# Nanobody side chains against a ricin B lectin domain

This site asks a binder to cover exposed hydrophobic side chains, many on loops, while accommodating the aspartates, arginines and lysine among them. The target is a ricin B lectin domain-containing protein from leotiomyceta, and the binder is a nanobody (VHH). Every structure and binding outcome here comes from computation, with no experiment behind it.

Target sequence: MMLRTSAVFLALAAMGLAQAPEGYSTVYITSKVNTKFVIVPKERTAGTTTIVKTANNTPEQQWYLKTGSTKIQLADSTLCVDGGPQDNWRDMGKIYVNECADTESQNWFVMDDGRIALEASNQQQCVDLVFMRAVENNDVGLFSCAGLGNTGAADAGINWPLVNVTVTA

Starting nanobody: EVQLLESGGGEVQPGGSLRLSCAASGFTIGEYFMSWYRQAPGKQREWVSVIDDNGKTRYAESVKGRFTISRDNAKNTLYLQMSSLRAEDTAVYYCAKYDDDDLWNPQYWGQGTLVTVKP

Computed backbone of the complex, before any changes:
């Protein structure tokens, strides 16, 4: 009589509806400079940088996040927005997507006023549309949360109106 | 035939001032985004300031309030006025020209000018 420890393989629901983690919303992250543009990764591959593209209202442009302290996860993926290493947490620092991990560079603070800050920068560095260029494929990086001219959330380059996705069964 | 030539670097005491110049040829400076970058020994090159084609400016937090980027379109020249200089401002300073499509990788760079702030 031989006893074996059985490995139970959990089947992933790979082909179902996109599902945000508990307490998270599914959103498009639009630019206040021109709300036709949304944040996407340049490619859906770890290590790539972030850009804006014209909104096409498809799930591939959606993110999971919540107000306050959050990760920002690309919908239907294992990729999270990442501020990179500490020497990158400065003006014109790149913003990446990387495999979601318990690392401080993936912790963001989504403010009620439209700014999205890197927690590890003591909320001093915000998600920014580089040089306020609202054009296809322009880069998204870090810039002071004080904003251009110390205008804070009135700096449209660091302001990202969120558009909630309504999921219907 | 695009060329960028920096000048005005040198040694200065802490708290001092310098004005860097970048003479441009082969293009019209006022039609493009232009930046200053710097590279301290053993460090990555870092962005310092930009002026866009409308004359709007932005600054890295480390230099905000101390440095001023400007240009003279008649002389086709970019400037960086530096004041309240600190030892950490010691670096080779580079002028950079962007193209329309890539704001992470400037299209052209100057040769650099050395600024040394004495300890």
């Amino acid at each position: 009589m031989m006893l074996r420890t059985s490995a139970v393989f959990l089947a992933l629901a790979a082909m179902g509806l996109a599902q945000a983690p508990e307490g998270y919303s599914t959103v498009y992250i639009t630019s206040k400079v021109n709300t036709k543009f949304v944040i996407v990764p340049k490619e859906r591959t770890a290590g790539t940088t972030t850009i804006v593209k014209t909104a096409n209202n498809t799930p591939e442009q959606q993110w999971y996040l919540k107000t306050g302290s959050t990760k920002i996860q690309l919908a239907d993926s294992t990729l999270c927005v990442d501020g990179g290493p500490q020497d990158n947490w400065r003006d014109m620092g790149k913003i990446y997507v990387n495999e979601c991990a318990d690392t401080e560079s993936q912790n963001w603070f989504v403010m009620d006023d439209g700014r999205i800050a890197l927690e590890a920068s003591n909320q001093q560095q915000c998600v920014d549309l580089v040089f306020m260029r609202a054009v296809e494929n322009n880069d998204v990086g870090l810039f002071s949360c004080a904003g251009l001219g110390n205008t804070g959330a009135a700096d449209a380059g660091i302001n990202w109106p969120l558009v909630n996705v309504t999921v219907t069964a | 035939e695009v060329q960028l030539l920096e000048s005005g670097g040198g040694e200065v005491q802490p708290g001092g001032s310098l004005r860097l110049s970048c003479a441009a040829s082969g293009f019209t400076i006022g039609e493009y985004f232009m930046s200053w970058y710097r590279q301290a020994p053993g460090k990555q090159r870092e962005w310092v300031s930009v002026i866009d084609d409308n004359g709007k400016t932005r600054y890295a937090e480390s230099v905000k309030g101390r440095f001023t980027i400007s240009r003279d379109n008649a002389k086709n020249t970019l400037y960086l006025q530096m004041s309240s200089l600190r030892a950490e401002d010691t670096a080779v300073y580079y002028c950079a020209k962007y193209d329309d499509d890539d704001l992470w990788n400037p299209q052209y760079w100057g040769q650099g000018t050395l600024v040394t702030v004495k300890p």

Residues are numbered sequentially along each chain, without an antibody numbering scheme. Each mutant is made from the incumbent, the best design so far, and compared with it. Swaps are always in the binder.

1. W104Y. In CDR3, W104 lies against target M92, G93, K94, V130, D139, V140 and G141, and hydrogen bonds to D139. The mutant ranks better and becomes the incumbent. Y104 keeps the contacts with M92, K94, V130 and D139 and hydrogen bonds to the G93 backbone, while binder R58 loses touch with target M132. A smaller ring may fit this pocket more comfortably.

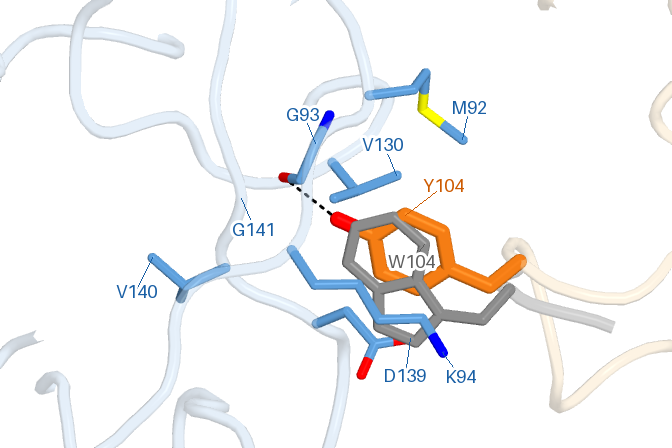
W104Y, with the old side chain gray, the new one orange, and target residues including M92, G93, K94, V130 and D139 blue. The close-ups each come from a single predicted structure, whose polar contacts are dashed; the text counts only contacts that most of the models share.

2. F33M+Y98V+Y104N. F33 in CDR1 and Y98 in CDR3 both touch target F131, and Y104 occupies the pocket by target M92 and V130. The predicted loss is large, and the incumbent stays. No reliable binding pose emerges. Removing three aromatic rings probably strips away too much nonpolar surface, though no single swap can be blamed.

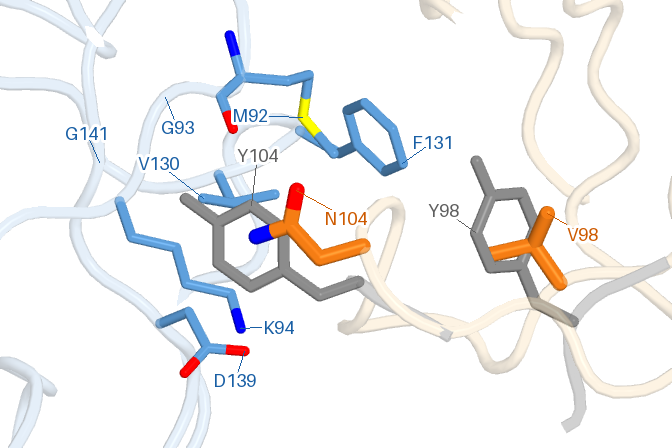
Y104N and Y98V, laid onto the earlier pose, with target M92, K94, V130, F131 and D139.

3. R58E. In CDR2, R58 touches target L148, and in the starting design it also forms salt bridges with target D128 and D155. Predicted affinity is far lower. The mutant cannot be placed on the target with confidence. A likely cause is repulsion between the new glutamate and those aspartates.

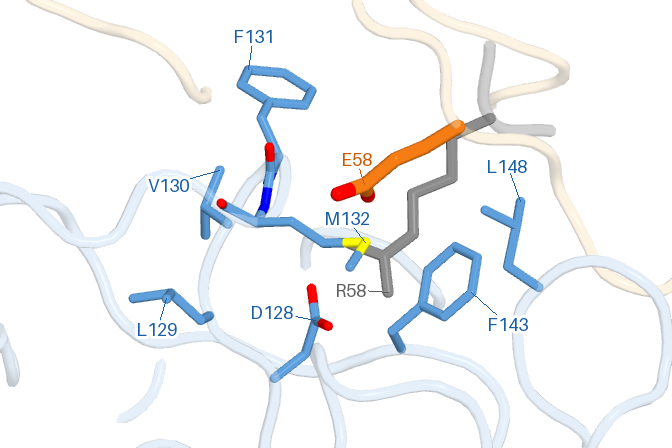
R58E with target D128, F131, M132, F143 and L148.

4. Y98F. The ring of Y98 in CDR3 rests against target F131. This mutant ranks far worse, so tyrosine stays. F98 still touches F131, and the contacts do not explain the drop. The missing hydroxyl might help hold the binder's own loop in shape, but that is conjecture.

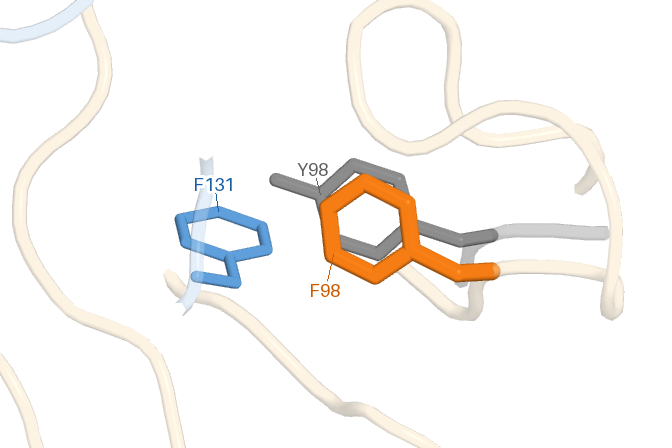
Y98F beside target F131.

5. S35D. The small CDR1 residue S35 only grazes target F131. The swap is expected to reduce affinity sharply, and it yields no dependable pose. Aspartate here would probably be shielded from water beside a hydrophobic ring, with nothing to balance its charge.

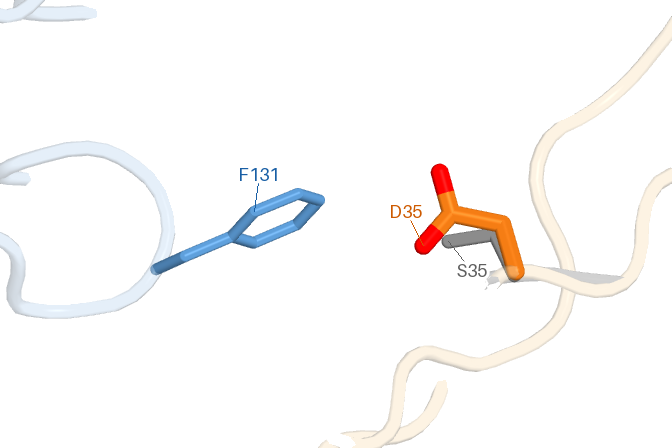
S35D, laid onto the earlier pose, beside target F131.

6. L103R. In CDR3, L103 nestles against target V130, F131 and R133. The predicted effect is strongly negative. The complex has no well-defined arrangement, plausibly because arginine brings a charge to a largely nonpolar contact, and does so near the positive R133.

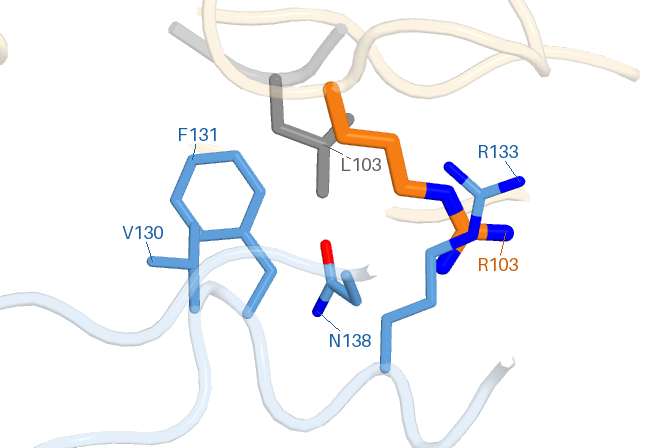
L103R, laid onto the earlier pose, with target V130, F131, R133 and N138.

7. Y104K. Y104 contacts target M92, K94, V130 and D139 and hydrogen bonds to the G93 backbone. The result is a large predicted loss, with no trustworthy pose. Although D139 offers an opposite charge, a flexible lysine probably fills the pocket poorly and may be repelled by K94.

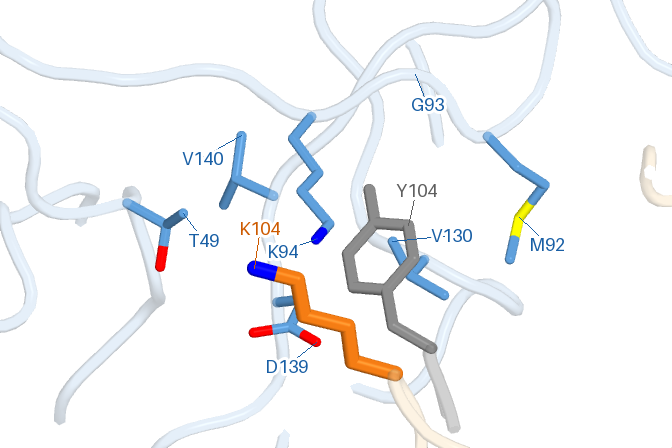
Y104K with target M92, G93, K94, V130 and D139.

8. E31D+D52T+Y104L. Neither E31 in CDR1 nor D52 in CDR2 touches the target consistently, while Y104 sits in its pocket. Predicted affinity is about the same, and the incumbent stays. D31 and T52 make no lasting contact either, and L104 meets target M92, K94, V130 and D139 without the bond to G93. Binder L103 gains a backbone hydrogen bond to target D139 but leaves R133. Binder N105 gains a hydrogen bond to target K94, and binder E61 loses its backbone bond to target D91. Leucine seems an adequate pocket filler in this combination, where gains and losses may cancel.

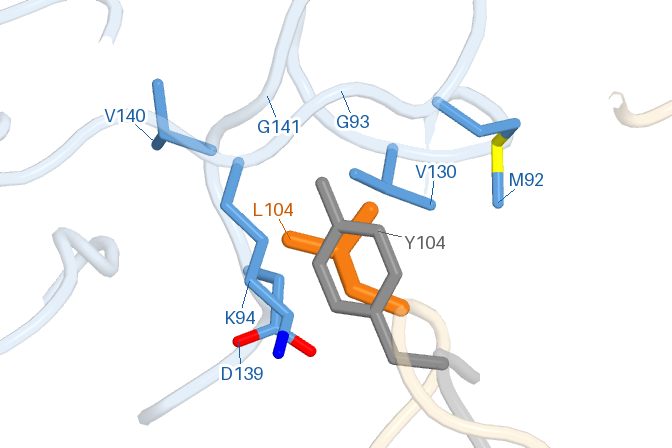
Y104L with target M92, G93, K94, V130 and D139.

9. V50L. In CDR2, V50 is one of the side chains surrounding target F131. The mutant ranks far worse and finds no convincing pose. Leucine is also hydrophobic, so the likely trouble is its extra length and different branching in a tight space.

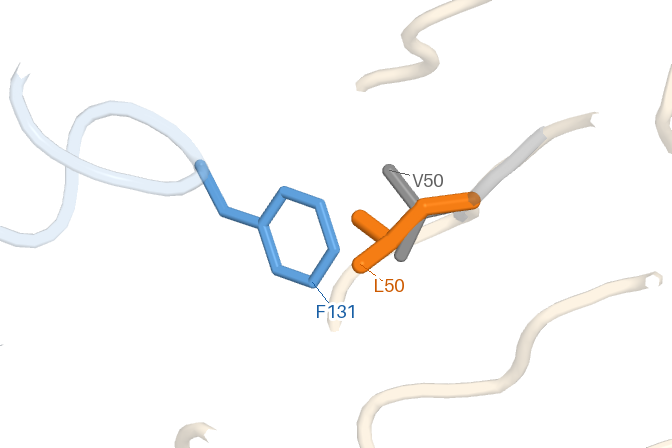
V50L, laid onto the earlier pose, beside target F131.

10. S35V+R58Y+Y59W. S35 in CDR1 brushes target F131; in CDR2, R58 touches target L148 and Y59 skims target F143. The predicted effect is roughly neutral, and the swaps are not kept. The pose shifts: V35 presses on F131, Y58 meets target R133, and W59 just reaches target M132. Binder D52 now lies against R133 and forms a salt bridge with it, binder W47 trades target D91 and M92 for L148, and binder F33 leaves F131. The new contacts appear to offset those lost.

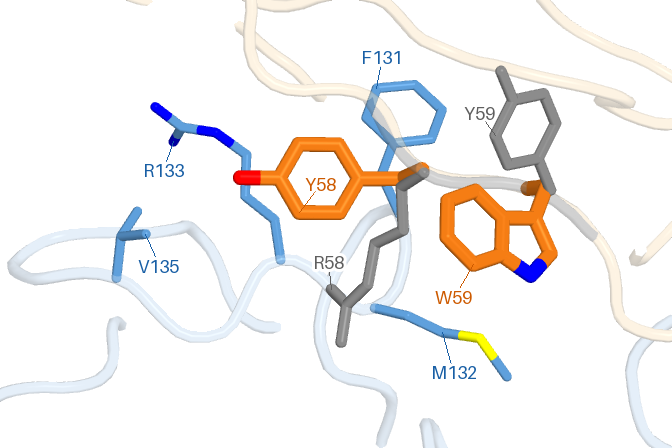
R58Y and Y59W, with the old binder laid onto the new pose, near target F131, M132, R133 and V135.

11. L103E. The CDR3 leucine covers parts of target V130, F131 and R133. Predicted affinity is much lower, and the binder's placement is uncertain. Glutamate could in principle pair with R133, yet both charges have now fared badly here, which suggests that nonpolar contact is what matters.

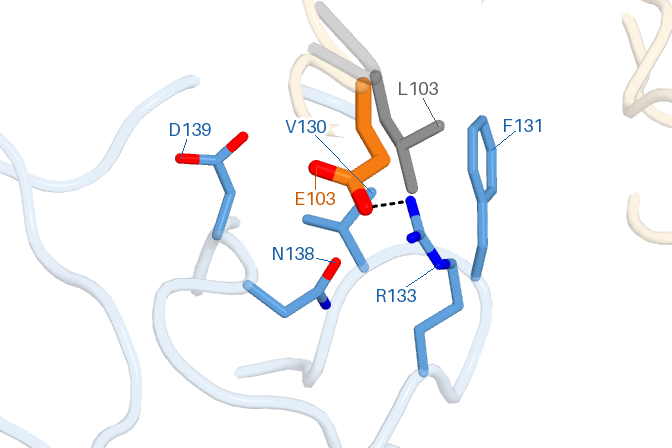
L103E with target V130, F131, R133, N138 and D139.

12. Y104V. The Y104 ring reaches among target M92, K94, V130 and D139. The swap is expected to reduce affinity greatly, and no settled pose results. Given that leucine is tolerated in mutant 8, valine is probably too short to fill the pocket.

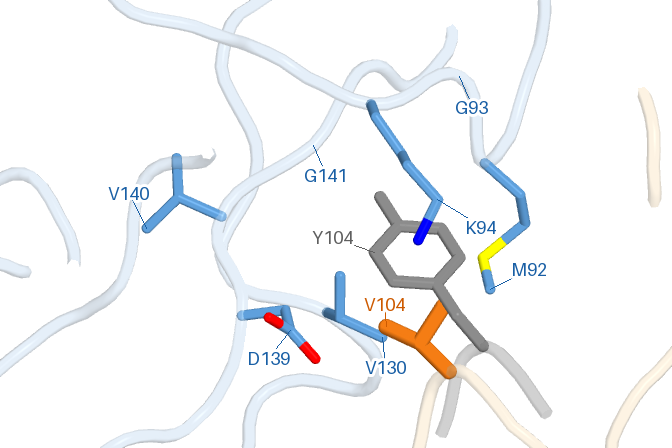
Y104V with target M92, K94, V130 and D139.

13. F33L+V50W+Y104W. F33 and V50 flank target F131, and Y104 holds the pocket by target M92 and V130. The combination ranks far worse, with no credible pose to inspect. V50W is a reasonable suspect, since even leucine is poorly tolerated there, and tryptophan at 104 has already ranked below tyrosine. The separate effects cannot be resolved.

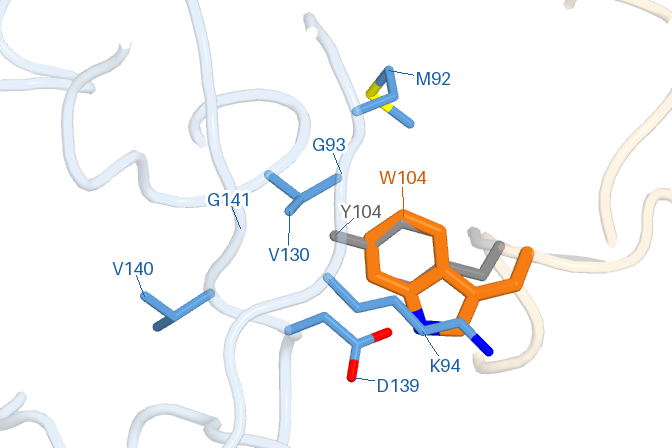
Y104W with target M92, K94, V130, D139 and G141.

14. F33Y+D100E+Y104F. F33 touches target F131, D100 in CDR3 makes a backbone hydrogen bond to target R133, and Y104 bonds to target G93 from within its pocket. The predicted gain is large, and all three swaps pass into the new incumbent. Y33 contacts both F131 and R133, and E100 keeps the backbone bond. F104 lies against target M92, G93, K94, V130, D139 and V140, with no hydroxyl to bond to G93. A closer fit there or added cover of R133 may help, but no swap can be credited alone.

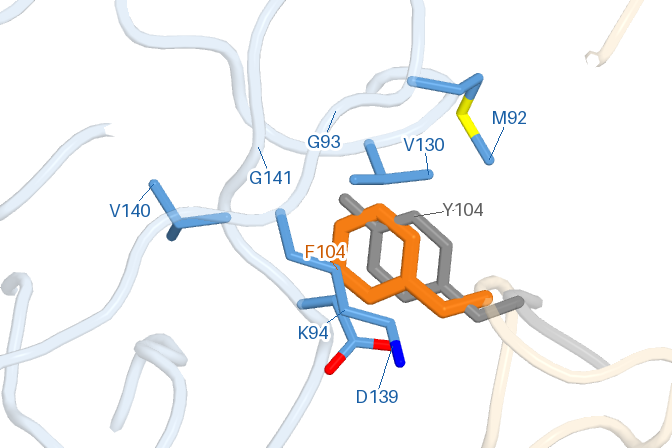
Y104F with target M92, G93, K94, V130, D139 and V140.

15. F104W. F104 is surrounded by target M92, G93, K94, V130, D139 and V140. The mutant ranks far worse, and phenylalanine stays. W104 touches nearly the same residues, exchanging V140 for G141, so contacts alone hardly explain the size of the loss. Together with mutant 1, the result suggests that tryptophan is too bulky for a good fit.

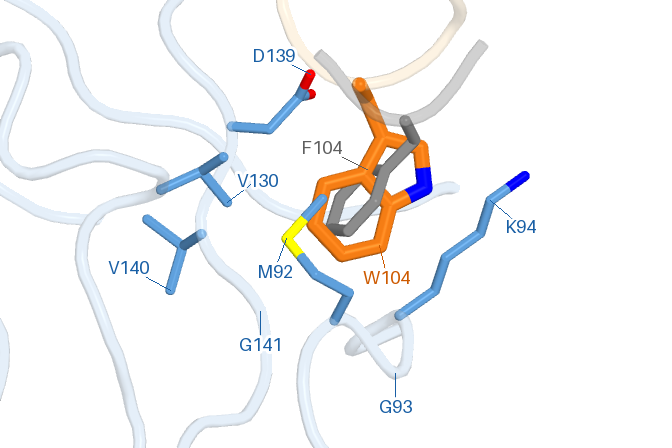
F104W with target M92, K94, V130, D139, V140 and G141.

16. N105Q. In CDR3, N105 has only glancing contact with target K94. Predicted affinity is essentially unchanged, and the incumbent keeps asparagine. Q105 has no persistent target contact, so this position probably contributes little with either amide.

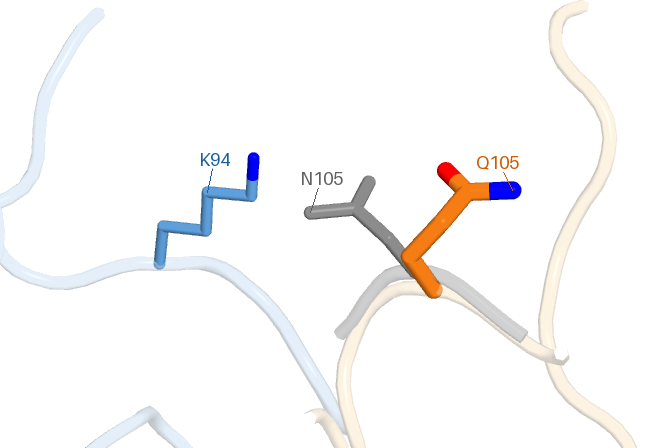
N105Q beside target K94.

17. Y33L. In CDR1, Y33 leans on target F131 and R133. The swap is expected to enhance affinity, and the mutant becomes the incumbent. L33 retains both contacts, while binder F104 loses touch with target G93. The contacts offer no clear reason for the gain, though leucine may fit beside F131 more easily than a rigid ring does.

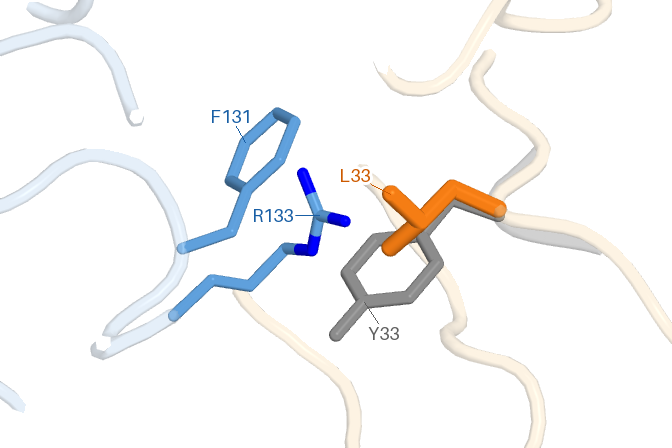
Y33L with target F131 and R133.

18. L33D+V50I+F104Y. L33 touches target F131 and R133, V50 touches F131, and F104 contacts target M92, K94, V130 and D139. The predicted effect is strongly negative, and the swaps are dropped. No pose is reliable. A charge beside F131, crowding at position 50 and the restored hydroxyl at 104 could each contribute.

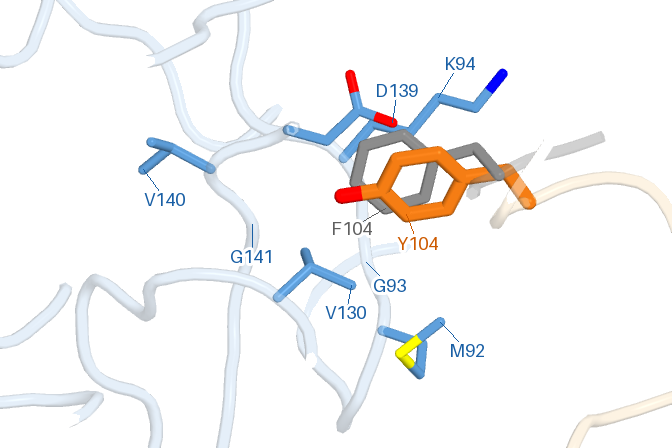
F104Y with target M92, G93, K94, V130 and D139.

The best design overall is mutant 17, which differs from the start by F33L+D100E+W104F. It ranks far better than the starting nanobody, and its interface is predicted with confidence.

Final nanobody: EVQLLESGGGEVQPGGSLRLSCAASGFTIGEYLMSWYRQAPGKQREWVSVIDDNGKTRYAESVKGRFTISRDNAKNTLYLQMSSLRAEDTAVYYCAKYDEDDLFNPQYWGQGTLVTVKP

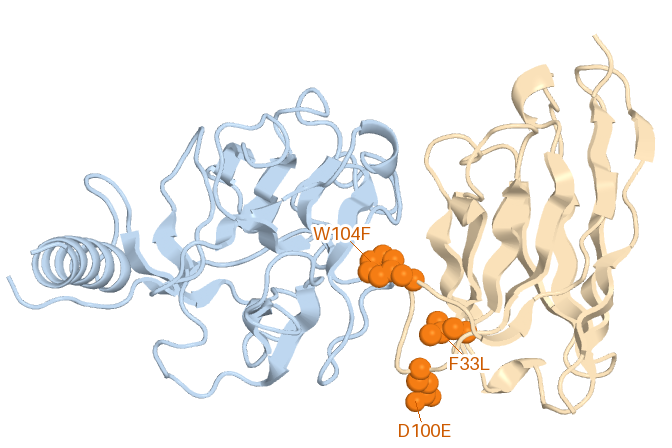
The whole final complex, with the target pale blue, the binder pale orange, and the side chains changed by F33L+D100E+W104F as orange spheres.

The predictions favor a close-fitting, uncharged collar around target F131, formed by binder L33, W47, V50, Y98 and L103. Leucine ranks above tyrosine at 33, valine above leucine at 50, and tyrosine above phenylalanine at 98. In the neighboring pocket of target M92, K94, V130 and D139, they favor a single aromatic ring at binder 104. The best design has phenylalanine there, although it is never compared with tyrosine in isolation, and leucine is tolerated in one combination.

Polar contacts surround this core in the final model. Binder R58 forms salt bridges with target D128 and D155, and binder E100 and L103 make backbone hydrogen bonds to target R133 and D139, respectively. Framework residues Q44, R45, E61 and K64 add hydrogen bonds involving target D87, R90, D91, S144 and N150, though no swap tests them.

The predictions disfavor aspartate at binder 35, glutamate at 58, either charge at 103, extra bulk at 50, and lysine, valine or tryptophan at 104. At the center of this site, they favor nonpolar side chains of closely matched size, and even a conservative swap can bring a large predicted loss.